# Nanobody variants against a Vibrio YacL family protein

Target, a YacL family protein from Vibrio (possibly one domain): MEYEFTRNIFLGEYYVRCEMGYEVVARWLQEEIATSSDKIEQINEIISQSKSNPTKTFQYLGQEISVVFEDGEVLIRENCTGQPLELEEDFSIYESESESSCGLVDFESFLASWSEFIR

Starting nanobody, numbered sequentially along the chain: QVQLVESGGGLVQPGGSLRLSCAASGSNFSFLDLGWYRQAPGKQRELVAHIDATGRIMYADSVKGRFTISRDNAKNTVYLQMNSLKPEDTAVYYCNEDSERYSSSTGERTNGLDSWGQGTQVTVSS

All structures and binding outcomes described here were computed, and none was measured experimentally.

## CDR3 and the target's N-terminal strand

In the N28R/R101P/R109I variant, predicted recognition of the target was far poorer than in the starting nanobody, which served as the reference. Binder Arg101 had formed a salt bridge with target Glu4, and binder Arg109 had hydrogen-bonded to the backbone of target Phe117. Neither proline nor isoleucine can supply such side-chain bonds, but the variant could not be placed reliably, so the cause remained uncertain.

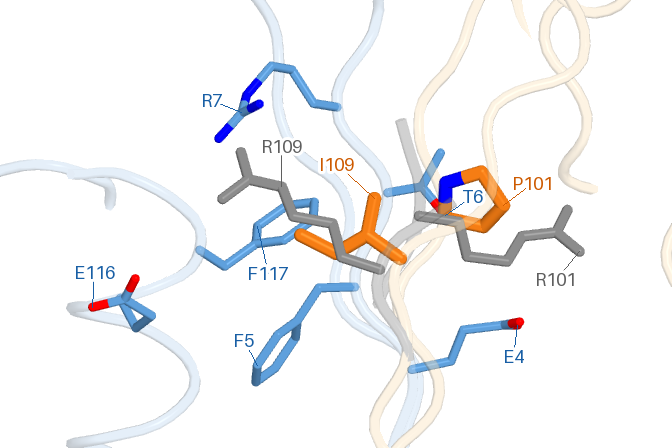
R101P and R109I near target Glu4, Arg7 and Phe117, with old side chains gray, new ones orange and target residues blue. These views use one predicted model apiece and draw its polar contacts as dashes; a bond that most other predictions lack is treated as absent in the text.

The predicted effect of S99Q/R101L/S105K/N111W was weaker binding. Binder Leu101 still touched target Glu4 but could not pair with its charge, and binder Asp98, although unchanged, lost its hydrogen bonds to target Asn8. Binder Gln99 and Trp111 added no firm contact, while Lys105 rested against target Glu2. The lost polar bonds may have outweighed the added packing.

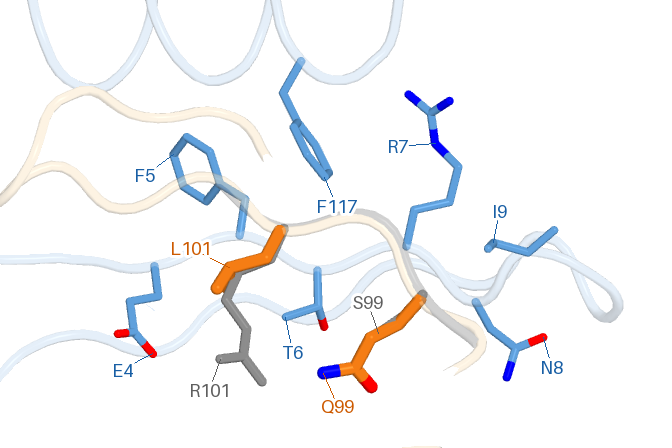
R101L and S99Q beside target Glu4 and Thr6 to Ile9.

The affinity of D33T/E100G/S103M/R109K was estimated to be far below that of the reference, and no dependable complex emerged. The replacements removed the carboxylates through which binder Asp33 had bonded to target Asn8 and binder Glu100 to target Arg7. Glycine may also have loosened the CDR3 backbone, although no single replacement could be blamed.

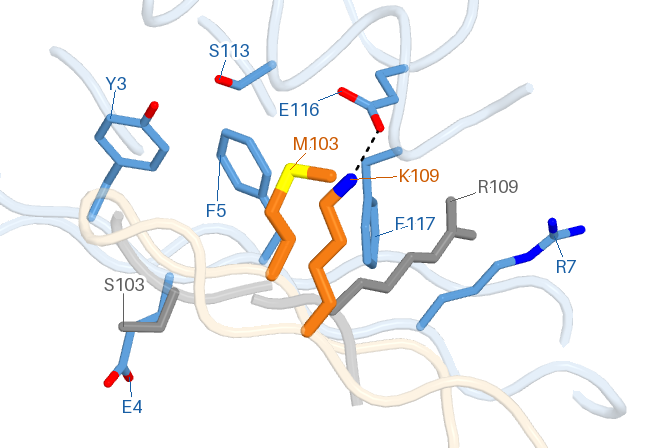
S103M and R109K with target Tyr3, Glu4 and Phe117.

In the model, D52L/S99P/S104R left the binder much worse at binding. Binder Leu52 kept the contact with target Leu11. Binder Arg104 retained backbone pairing with target Tyr3 but lacked serine's additional hydrogen bond there. Next to Pro99, binder Asp98 lost its backbone bonds to target Asn8 and Ile9 and its contact with target Phe10, suggesting that the rigid proline had distorted this stretch of CDR3.

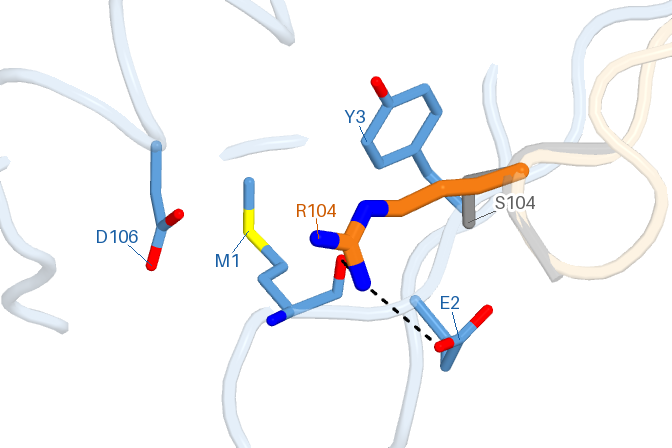
S104R beside target Met1, Glu2 and Tyr3.

## Around target Arg7, Asn8 and Arg17

N28I/M58Y/D98G/E100D was predicted to be roughly neutral, and the reference was retained. Binder Asp100, though shorter than glutamate, preserved the salt bridge and backbone bond with target Arg7. Binder Gly98 gave up contacts with target Asn8 and Phe10 but kept its backbone bond to target Ile9, which suggested that the aspartate side chain at 98 was dispensable. Binder Ile28 and Tyr58 made little or no contact.

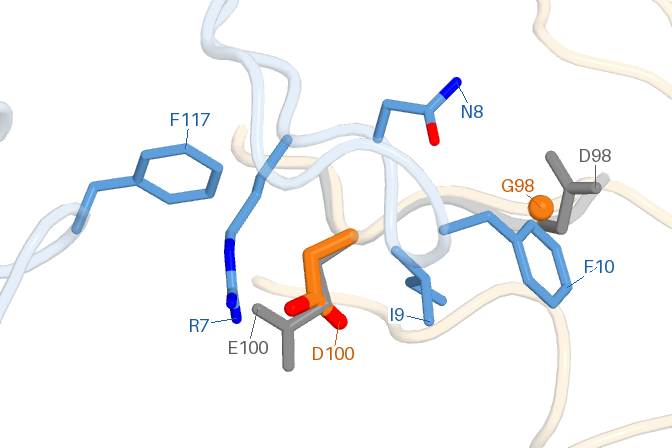
E100D and D98G along target Arg7 to Phe10.

In the F31Y/D33G variant, modelled recognition was essentially intact. Binder Tyr31 lay against target Arg17 as phenylalanine had, either ring offering a flat surface to the arginine. Binder Gly33 lost the hydrogen bond to target Asn8, apparently at little net cost. Neither replacement was kept.

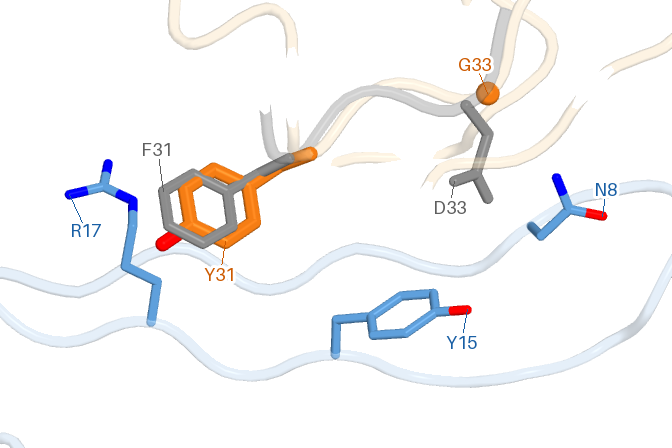
F31Y and D33G near target Asn8, Tyr15 and Arg17.

The computed effect of F31L/Y102N/S103Y/N111D was much weaker binding, with no trustworthy placement on the target. Binder Tyr102 had paired with the backbone of target Phe5 and nestled among target Tyr3, Phe5, Ser113 and Phe117. A small, polar asparagine would fill this largely aromatic site poorly. That was a plausible cause, although binder position 31 also lost the ring that had met target Arg17.

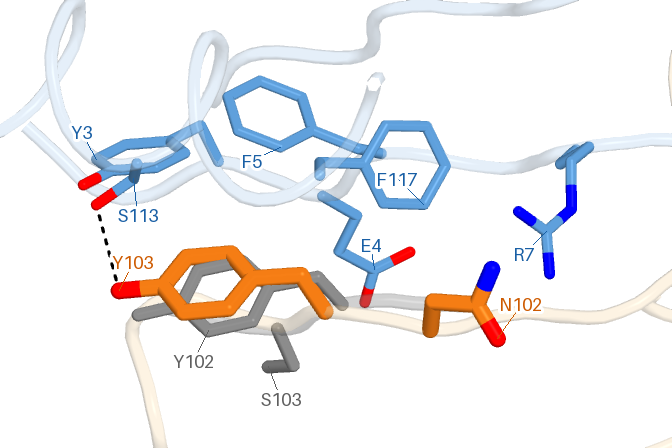
Y102N and S103Y with target Tyr3, Phe5, Ser113 and Phe117.

The affinity of E100K/R109Y was estimated to be close to that of the reference, which stayed in place. Binder Lys100 lost the salt bridge to target Arg7 but kept the backbone bond. Binder Tyr109 maintained contact with target Phe117, without the hydrogen bond, and removed a positive charge near Arg7. The charge changes may have offset each other, and the salt bridge did not appear essential in this combination.

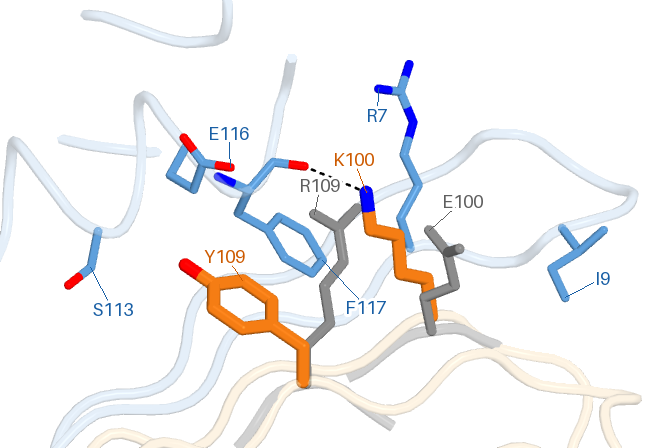
E100K and R109Y near target Arg7 and Phe117.

In the model, R56L/E100P/R101Y/S103G left the binder far less able to bind, and its position on the target was unresolved. The salt bridges from binder Arg56, Glu100 and Arg101 to target Glu13, Arg7 and Glu4, respectively, could no longer form. Proline also lacks an amide hydrogen, so it may have disrupted the backbone pairing with target Arg7 that aspartate and lysine had preserved.

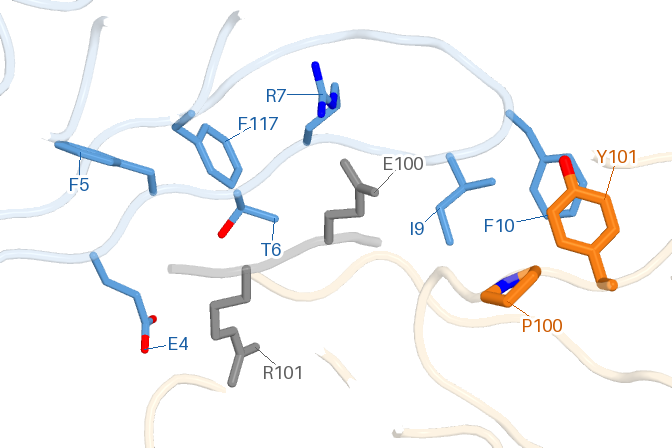
R101Y and E100P, overlaid on the reference's pose, beside target Glu4 to Arg7.

## The target's Ile9–Leu11 loop and its surroundings

N28D/D98V was predicted to be favorable and became the reference. Binder Val98 gave up aspartate's hydrogen bonds to target Asn8 but kept the backbone bond to target Ile9 and the contact with target Phe10. Valine is nonpolar and favors an extended backbone, both of which may have suited this site. Binder Arg109 also gained a hydrogen bond to the backbone of target Glu116. Binder Asp28 made no lasting contact, though its contribution was not tested separately.

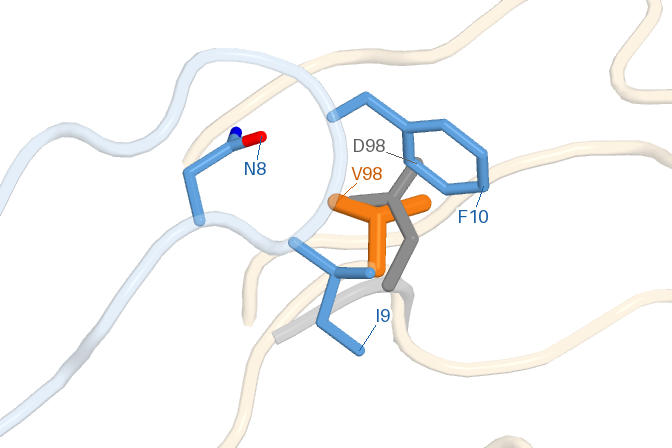
D98V beside target Asn8, Ile9 and Phe10.

In the L32Y/D52L/S99D/G112S variant, predicted recognition was better again, and all four replacements were carried forward. Binder Leu52 met target Leu11, a good hydrophobic match, whereas Asp52 in the reference had only grazed target Tyr15. Binder Asp99 settled against target Thr6, Ser112 brushed target Ile9, and Tyr32 had no stable partner. Binder Glu100 lost contact with target Phe117. D52L had also appeared in a much poorer variant, so the accompanying replacements evidently mattered.

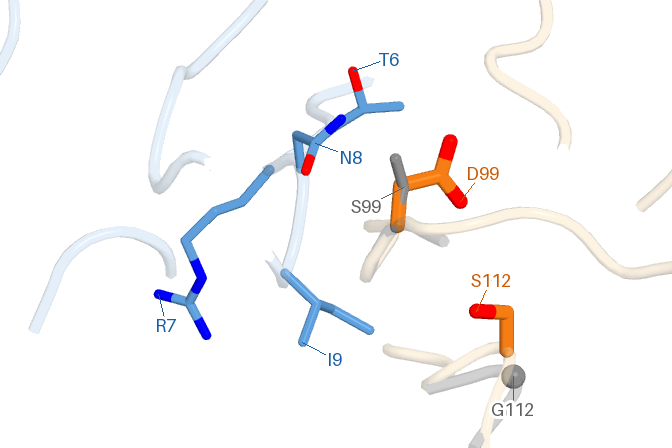
S99D and G112S along target Thr6 to Ile9.

The expected effect of R56Y/V98K/D99E/S104T was a large drop in binding. Binder Tyr56 lost the salt bridge to target Glu13, and Glu99 only skimmed target Thr6. Binder Lys98 and Thr104 kept their predecessors' contacts, although lysine brought a charge next to the nonpolar target Phe10. Elsewhere, binder Phe31, His50 and Tyr102 drew away from target Arg17, Leu11 and Ser113, respectively, suggesting a wider loosening of the fit.

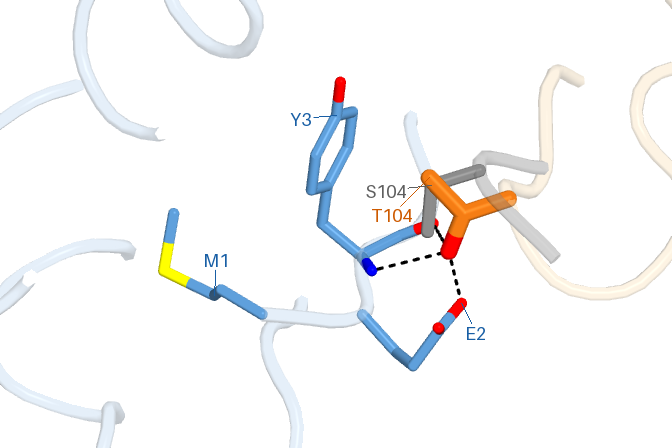
S104T beside target Met1, Glu2 and Tyr3.

The affinity of M58G/V98N/D114H was estimated to be far lower than that of the reference. Binder Gly58 lost methionine's contact with target Leu11. Binder Asn98 still engaged target Ile9 and Phe10, though with a more polar side chain, and His114 stayed clear of the target. Reduced hydrophobic cover of the loop may have contributed, but the contacts did not fully explain so large a loss.

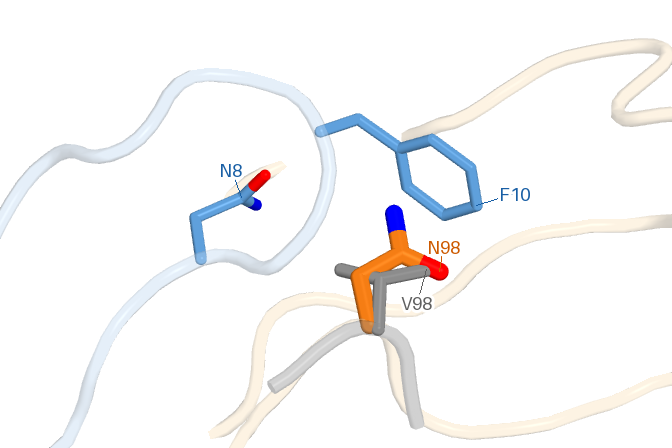
V98N near target Asn8 and Phe10.

In the model, V98N/D99V left the binder worse at binding. Binder Asn98 added a hydrogen bond to target Asn8, while binder Val99 touched target Arg7 in place of Thr6. The extra bond did not offset the other changes. Both variants carrying Asn98 fell short, consistent with a preference for valine beside target Phe10, although neither isolated that replacement.

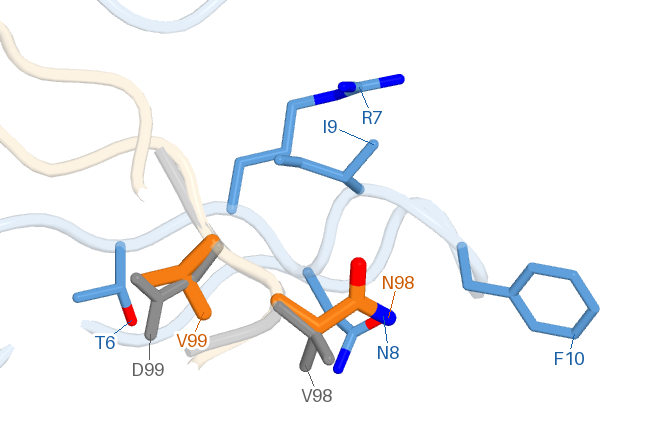
V98N and D99V along target Thr6 to Phe10.

T54S/I57T/M58I was predicted to be favorable and became the reference. Binder Ser54 and Thr57 made no persistent contact, and Ile58 touched target Leu11 more lightly than methionine had. The new interactions arose in CDR1, where binder Tyr32 now lay against target Glu4 and hydrogen-bonded to it. The benefit may therefore have been indirect, since the replaced residues' own contacts did not account for it.

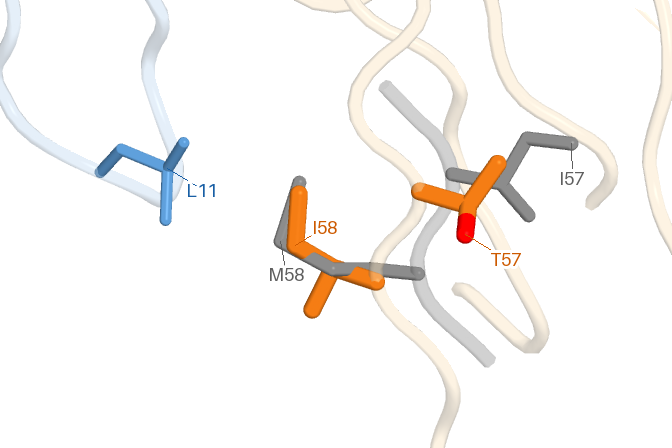
M58I and I57T near target Leu11.

## The interface as a whole

The best design carried N28D/L32Y/D52L/T54S/I57T/M58I/D98V/S99D/G112S. It was predicted to bind far better than the starting nanobody, and its interface was modelled with confidence.

Final sequence: QVQLVESGGGLVQPGGSLRLSCAASGSDFSFYDLGWYRQAPGKQRELVAHILASGRTIYADSVKGRFTISRDNAKNTVYLQMNSLKPEDTAVYYCNEVDERYSSSTGERTNSLDSWGQGTQVTVSS

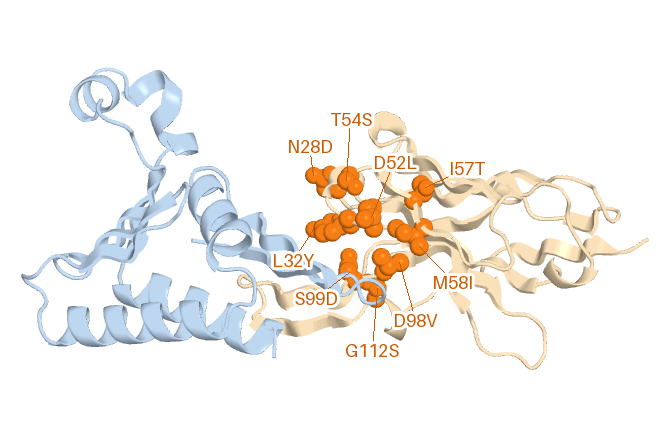
The final complex, with the target pale blue, the binder pale orange and side chains that differ from the start shown as orange spheres.

The predictions favored a CDR3 running alongside the target's N-terminal segment, with backbone bonds from binder positions 98, 100, 102 and 104 to target Ile9, Arg7, Phe5 and Tyr3. They supported keeping the aromatic Tyr102 among target Tyr3, Phe5 and Phe117, and the small Ser104 at the end of this pairing. Target Ile9, Phe10 and Leu11 were best served by largely nonpolar cover: binder Leu113 at Ile9, Val98 with framework Tyr37 and Leu47 at Phe10, and Leu52 with His50 at Leu11.

Around this core, the best model had binder Arg56 paired with target Glu13, the ring of binder Phe31 against target Arg17, and binder Tyr32 bonded to target Glu4 and Arg17. It also retained binder Arg101, now against target Thr6. Binder Asp33, the acid at 100 and Arg109 made polar contacts, but each could be exchanged in at least one combination without a clear predicted cost.

The predictions argued against proline at binder positions 99 to 101, lysine or asparagine at 98, and removal of Arg56, Arg101 or Tyr102. Because every variant combined several replacements, these preferences remained inferences about the individual positions.